The target is a bacterial response regulator receiver domain of the CheY-like family. Its binding site spans a pair of helices and the loops leading into them, offering backbone groups, nonpolar patches and charged side chains.

Target sequence: MSAAPKILVVDDDATHLLLTRELLEAEGYEVQVHQSAFGATERIIQHAPDLVLMDVNMPALSGEGLVGVLRRREWTRDVRVLLHSSNDEHALRASAERLGIDGYVPKGDPALLRRRVAEALRGRPPGGPAARRDAGRGR

Starting binder, a 72-residue minibinder: SISKEDDDTVLDVIIAAMEIKDPEIFRKKAESHIGKIKDPDLANRVRELVRKYGNDISKMDELVKELLALLD

Predicted starting complex, target first:
């Protein structure tokens, strides 16, 4: 039995968080929001979202730094990640390619957001995100 | 090539930089982690970056990026 895909949205702009959550919930996703880069890694570890959608320009920390941390930890390295920002598209593409993540979505295009989120989730194996947390644990 | 143990320790410094908003508390925590790094050259490089960026709240993003670059 599959539950609705879980998405964590990380952005320090409350208005962007609310709009993004409303758009994605309308598509049937279970959406959680986090209004800071601080604590987002622990949130991801605890709740194991299927996808993280994060802004790369937050006041204290870049979302790129957070993605870099996720990729180096064994059980978060396979979490699907999209960068979501108003930044120059060239810079976003370069960051996504360097970090080896699932892509990026420029802010201000709801149709593209919906499409890119669906594409990032499409290859998800049956059995949910918890299967990755159990890898390498004593069995 | 950085050992997995030292890689994990540097990541703990990075996570502390992301989660601790008081620079003095961050630096104390970071030094505790740095003391566990087995490669002395890596430990010195991490300590230098923490000294350079870790007392300025506005520079924590740059600190995180520089620390990640050491692991590449």
């Amino acid at each position: 039995m599959s539950a609705a895909p879980k998405i964590l949205v990380v952005d320090d702009d409350a208005t962007h968080l609310l709009l993004t959550r409303e758009l994605l919930e309308a598509e049937g996703y279970e959406v959680q929001v986090h209004q800071s880069a601080f604590g987002a890694t622990e949130r991801i570890i605890q709740h194991a979202p299927d996808l993280v959608l994060m802004d790369v320009n937050m006041p204290a920390l870049s979302g790129e730094g957070l993605v870099g941390v996720l990729r180096r930890r064994e059980w978060t390295r396979d979490v699907r990640v999209l960068l979501h920002s108003s930044n120059d598209e060239h810079a976003l593409r370069a960051s996504a390619e360097r970090l080896g993540i699932d892509g990026y979505v420029p802010k201000g295009d709801p149709a593209l957001l919906r499409r890119r989120v669906a594409e990032a989730l499409r290859g998800r194996p049956p059995g949910g995100p918890a299967a990755r947390r159990d890898a390498g644990r004593g069995r | 090539s950085i050992s997995k143990e030292d890689d994990d320790t540097v990541l703990d410094v990075i996570i502390a930089a992301m989660e601790i908003k008081d620079p003095e508390i961050f630096r104390k925590k970071a030094e505790s982690h740095i003391g566990k790094i087995k490669d002395p050259d890596l430990a010195n490089r991490v300590r230098e970056l923490v000294r350079k960026y870790g007392n300025d709240i506005s520079k924590m993003d740059e600190l995180v990026k520089e620390l990640l670059a050491l692991l590449d």

The binder faces the site with its first and fourth helices. Each change is made to the binder, and each variant is compared with the template, the best design so far. All structures and binding effects here, however believable, are computed rather than measured.

Problem: Do D7S and D61I undermine what the template already does well?

Solution: Yes, predicted binding weakens, and the template stays. D7, in the first helix, forms a salt bridge with target R72, while D61, in the fourth, hydrogen-bonds to target S62. Serine lacks the charge and isoleucine the polar group, so either could be responsible, but the variant has no reliable pose to inspect.

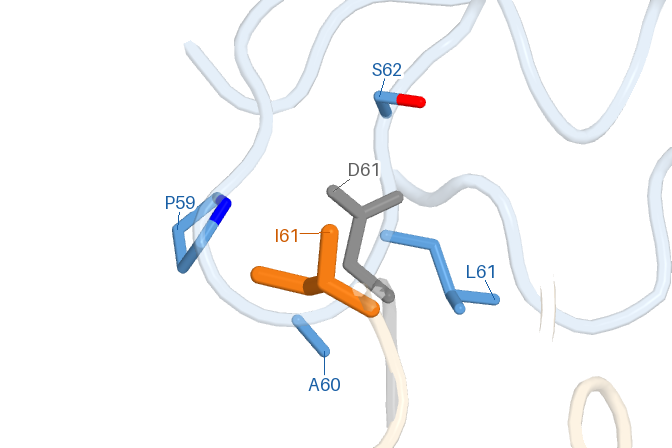
D61I overlaid on the template's pose near target A60, L61 and S62, with the old side chain gray, the new one orange and target residues blue. Only one of the repeated predictions is pictured each time, with dashes for its possible hydrogen bonds; the text follows the consensus of the predictions, so the two can differ.

Problem: Is the variant with I15T, E19D and K21G predicted to be the better binder?

Solution: Yes, by a wide margin. In the first helix, E19 offers only a like charge near target E42. D19 is still near that charge, but packs on target G39 and T41 and hydrogen-bonds to the T41 side chain and the backbone from G39 through E42. Aspartate is well suited to capping the exposed amides at the start of a helix, which is probably its role here.

Position 15 trades packing on target V69 for T41 and E42, loop residue G21 largely gives up contact with target F38, and binder D8 gains a hydrogen bond with target R73. The changes share the credit, and all enter the template.

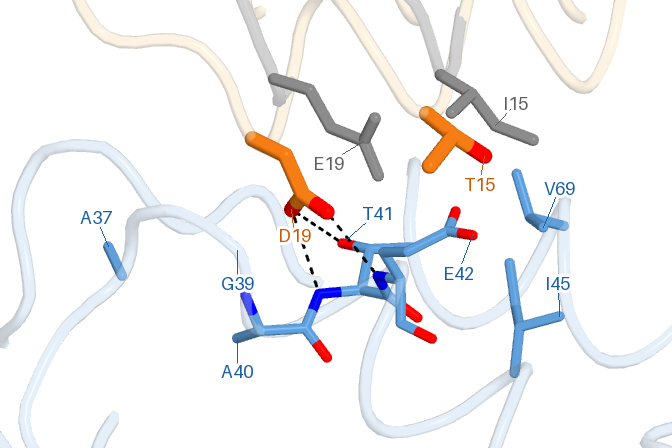
E19D and I15T beside target G39, A40, T41, E42 and V69.

Problem: If the binder carried D12E and L68M, would its binding get stronger?

Solution: No, it is expected to weaken, so neither change is kept. E12 preserves the first helix's salt bridge with target R73, and M68 rests on target G68 as the leucine does. The contacts do not explain the loss.

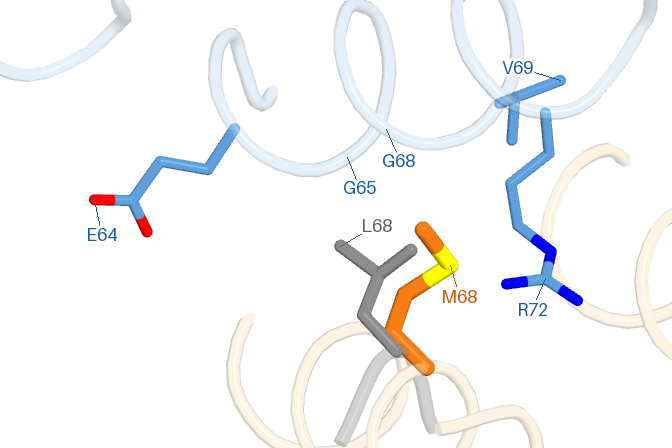
L68M with target G65, G68, V69 and R72.

Problem: Would G21I and K65P be a step backward?

Solution: Yes, a long one in the prediction, and both are dropped. No dependable pose emerges. G21 only grazes target F38, and a branched isoleucine may strain its loop. Proline removes K65's salt bridge with target E64 and probably disrupts the binder's fourth helix.

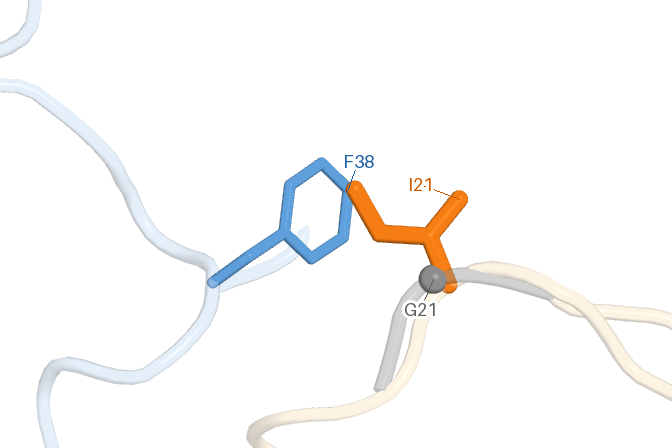
G21I overlaid on the template's pose beside target F38.

Problem: Do T15Y, I57L and L71K make a better, worse or equivalent binder?

Solution: A much worse one by prediction, with uncertain placement, so the template holds. Tyrosine may be too bulky where T15 meets target T41 and E42. In the fourth helix, leucine reshapes the side chain lying on target F38, and lysine puts a positive charge where L71 packs on target R72. The blame cannot be divided.

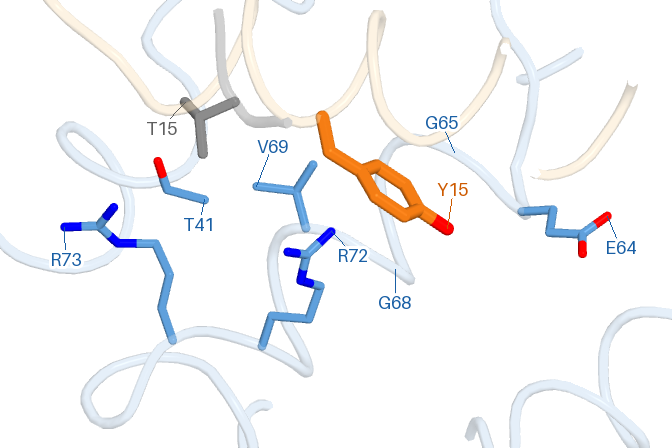
T15Y with target T41, G65, V69 and R72.

Problem: What happens to binding with L11Q and L68K?

Solution: Predicted binding falls sharply, and the variant, which finds no convincing pose, is set aside. L11 lies against target V69, R72 and R73, and L68 covers target G68. Glycine leaves a helix surface open to a neighbor's side chain, and arginine has a nonpolar stem, so polar replacements plausibly suit these spots poorly.

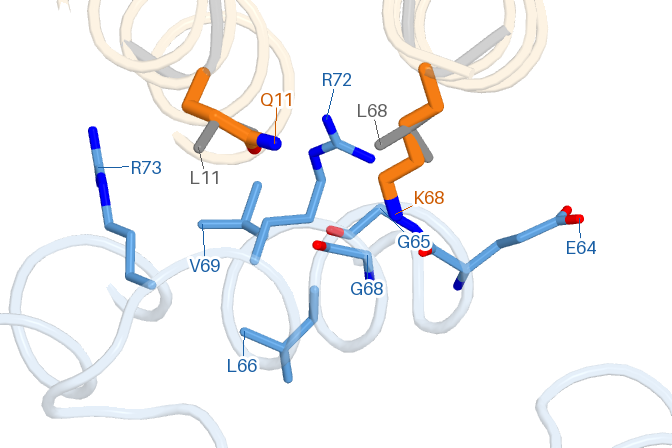
L68K and L11Q overlaid on the template's pose near target G68, V69, R72 and R73.

Problem: Does L68A alone undermine the template?

Solution: Yes, modelled binding is weaker, and leucine stays. Alanine no longer reaches target G68 and merely brushes target R72. Farther off, binder D8 loses its hydrogen bond with target R73, and D19 its bond to the backbone of target A40. Leucine's bulk seems to help seat the whole binder.

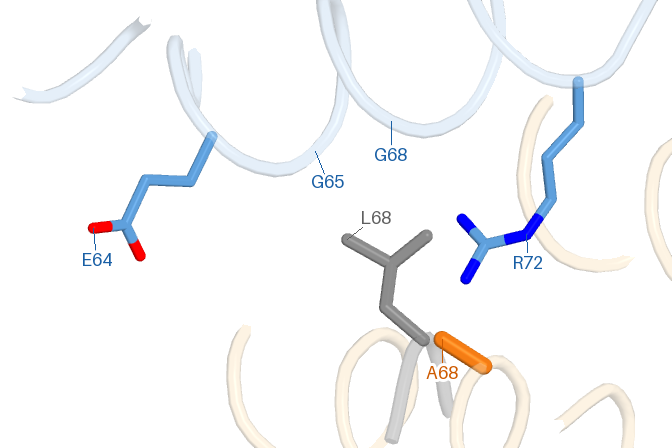
L68A facing target G65, G68 and R72.

Problem: Is the variant with D19I, K65Y and L68N predicted to bind better?

Solution: No, far worse, and it is discarded without a trustworthy pose. Isoleucine cannot make D19's side-chain hydrogen bonds around target T41, tyrosine cannot form K65's salt bridge with target E64, and asparagine makes the cover over target G68 polar. Any of these could contribute.

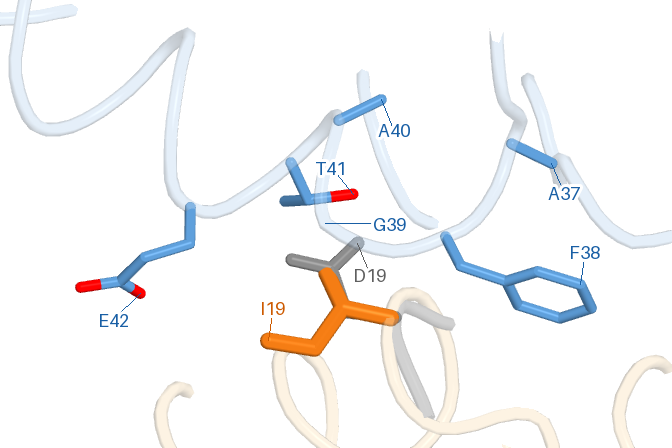
D19I overlaid on the template's pose near target G39, A40, T41 and E42.

Problem: If the binder carried L11V and I20A, would it bind more strongly?

Solution: No, computed binding weakens, and the template is unchanged. V11 still touches target V69, R72 and R73, while loop position 20 hardly meets target F38 with either side chain. Smaller residues may pack less fully, though the contacts show no clear cause.

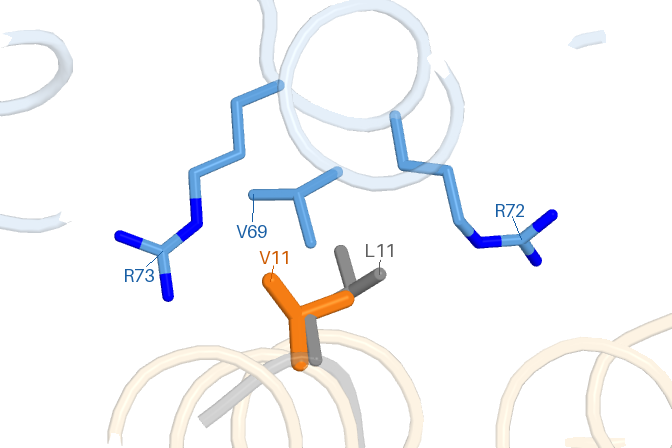
L11V against target V69, R72 and R73.

Problem: Would D19E and K59R set the binder back?

Solution: Yes, predicted binding worsens, so neither is adopted. E19 still hydrogen-bonds to the backbone of target T41 and E42, but loses the bonds to G39, A40 and the T41 side chain. Binder M18 takes over the G39 bond and the fourth helix gains some packing, while D7 and D8 lose their links to target R72 and R73. Position 59 makes no lasting target contact either way, so glutamate's extra length is the likelier cause.

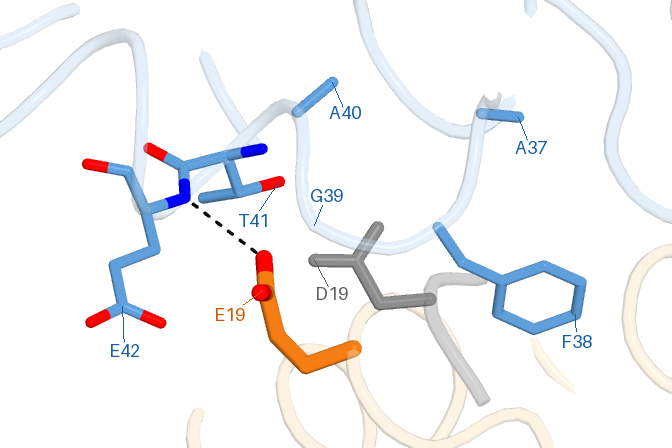
D19E beside target G39, A40, T41 and E42.

Problem: Is the binder with L11E and D72H better, worse or equivalent?

Solution: Much worse in the prediction, and it is not kept. E11 gains salt bridges with target R72 and R73 but loses the packing on target V69. At the binder's tail, H72 gives up the aspartate's salt bridge with target R72. The new charge pairs apparently cannot repay these losses.

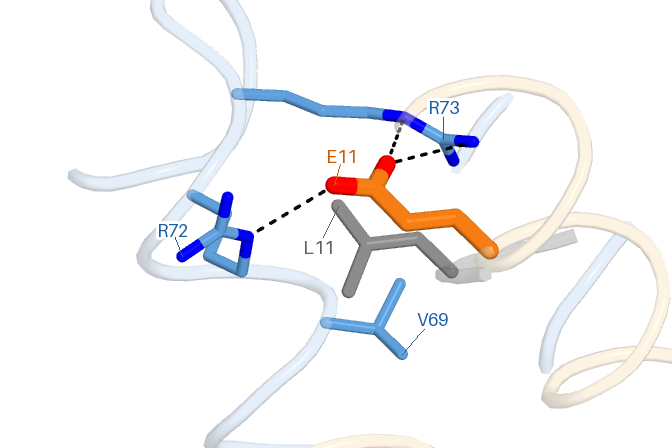
L11E with target V69, R72 and R73.

Problem: What happens to binding if we go with D7E and M18N?

Solution: It is predicted to improve, and this variant becomes the template. M18, in the first helix, packs on target T41, G65, L66 and V69. N18 keeps the G65 contact and hydrogen-bonds to target T41 and the backbone of S62, suggesting that this spot suits a compact amide.

Meanwhile E7 loses the salt bridge with target R72, binder L71 loses its hydrogen bond to that residue, and D19 is no longer close to the charge of target E42. N18 looks the likelier source of the gain, but is not tested alone.

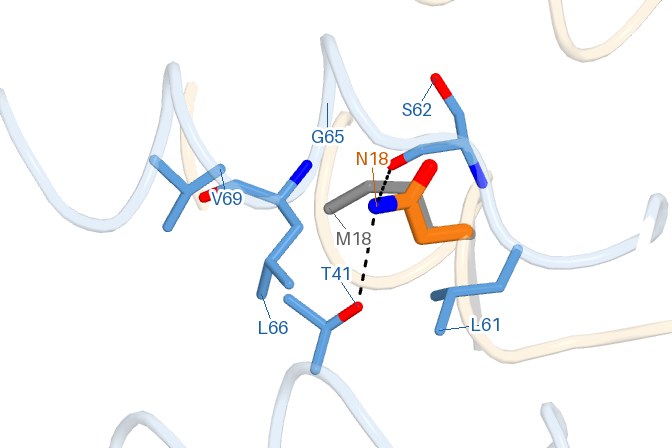
M18N among target T41, L61, S62, G65, L66 and V69.

Problem: Does K65R undermine what the template does well?

Solution: No, it keeps pace in predicted binding, and lysine stays. K65 only skims target E64 in this template, whereas arginine packs on it and forms a salt bridge. Perhaps water competes for these charges, leaving little net benefit.

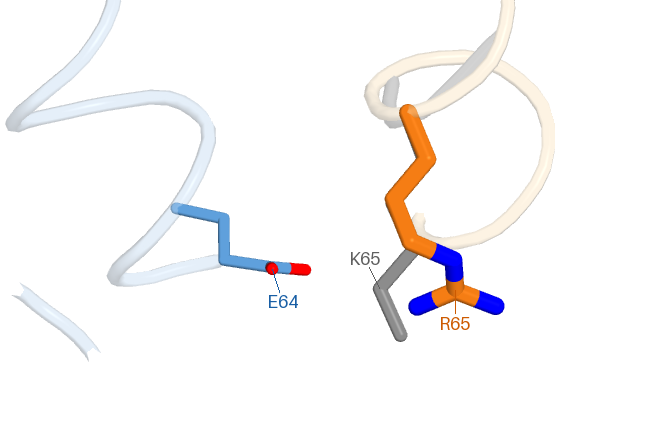
K65R next to target E64.

Problem: Is the variant with L11Q, D19E and L71A predicted to be the better binder?

Solution: No, it is predicted far worse, with no settled pose, and the template remains. Glutamine adds polarity against target V69, glutamate lengthens the side chain fitted against target G39 through E42, and alanine shortens the one resting on target R72. Their separate effects are unknown.

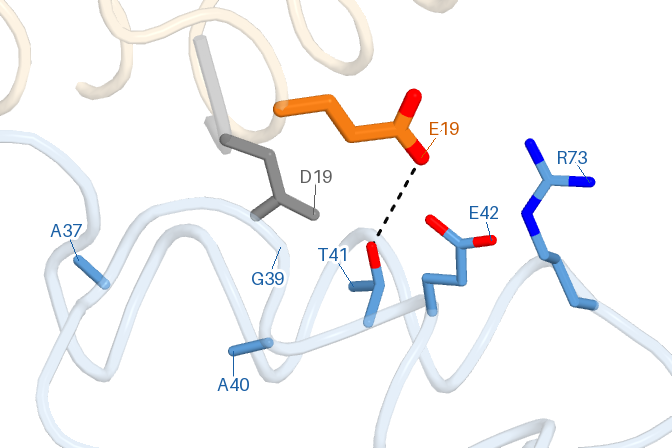
D19E with target G39, A40, T41 and E42.

Problem: If the binder carried V64Q, would its binding get stronger?

Solution: Yes, it is expected to strengthen, and Q64 joins the template. From the fourth helix, valine scarcely reaches target S62 and G65, while glutamine packs on G65. Binder N18 shifts its packing from target G65 to S62, and K65 settles against target E64. The benefit seems to come from reach, as no new hydrogen bond appears.

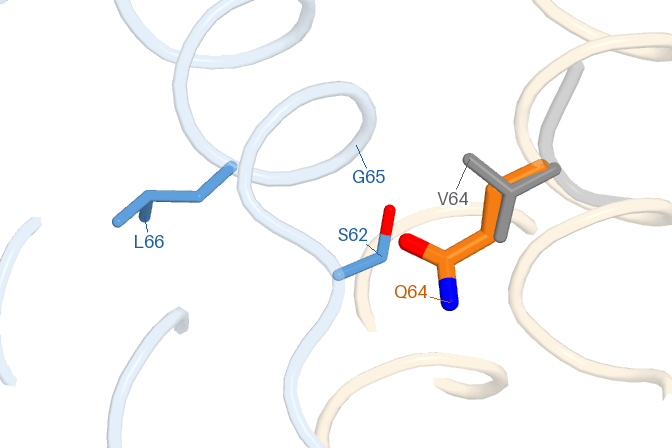
V64Q near target S62, G65 and L66.

Problem: Would D19L be a step backward?

Solution: Yes, predicted binding drops steeply, no reliable pose is found, and aspartate stays. Leucine is similar in size and branching but has no carboxylate to accept hydrogen bonds from target A40, T41 and E42. This lone change suggests that the site needs that polar chemistry.

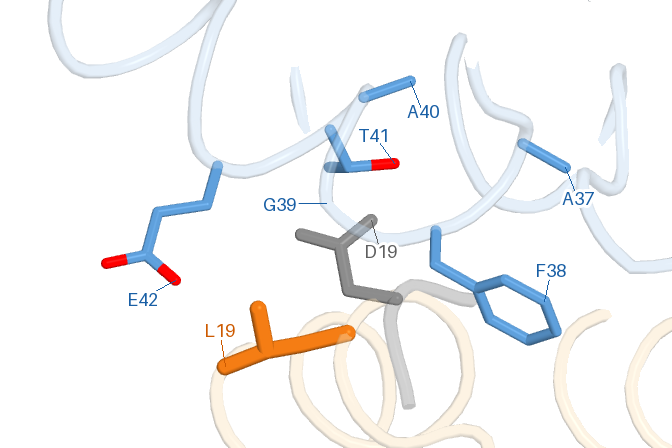
D19L overlaid on the template's pose near target G39, A40, T41 and E42.

The best design overall carries D7E, I15T, M18N, E19D, K21G and V64Q. It is predicted to bind far better than the starting binder, with a confidently modelled interface.

Final sequence: SISKEDEDTVLDVITAANDIGDPEIFRKKAESHIGKIKDPDLANRVRELVRKYGNDISKMDELQKELLALLD

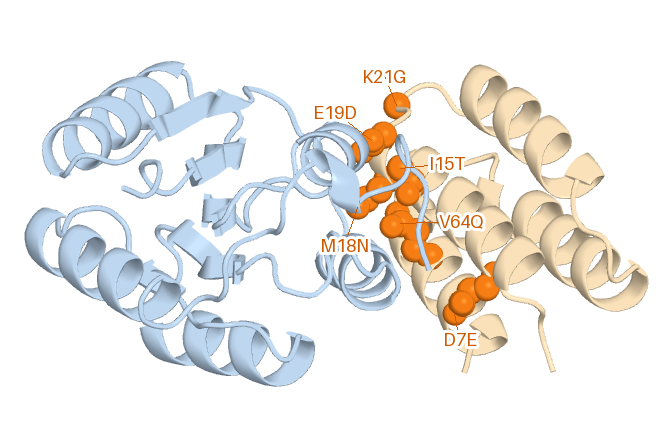
The final complex, with the target pale blue, the binder pale orange and side chains that differ from the start shown as orange spheres.

For this target, the predictions favor a short polar anchor: binder D19 at the start of the helix bearing target T41, flanked by T15 and by N18, which links T41 and S62. They also favor leucines at binder positions 11, 68 and 71, covering target V69, G68 and R72, and a side chain with glutamine's reach at 64 to meet target G65. Binder I14 and I57 add packing on target V69 and F38, while D12 and D72 pair with target R73 and R72.

The predictions argue against a nonpolar or longer residue at binder position 19 and a small one at 68. Less certainly, since those changes come in combinations, they disfavor polar replacements for the leucines, a bulky ring at 15 and proline in the fourth helix. An added salt bridge is not enough to improve predicted binding in these variants, so packing and backbone hydrogen bonds deserve priority.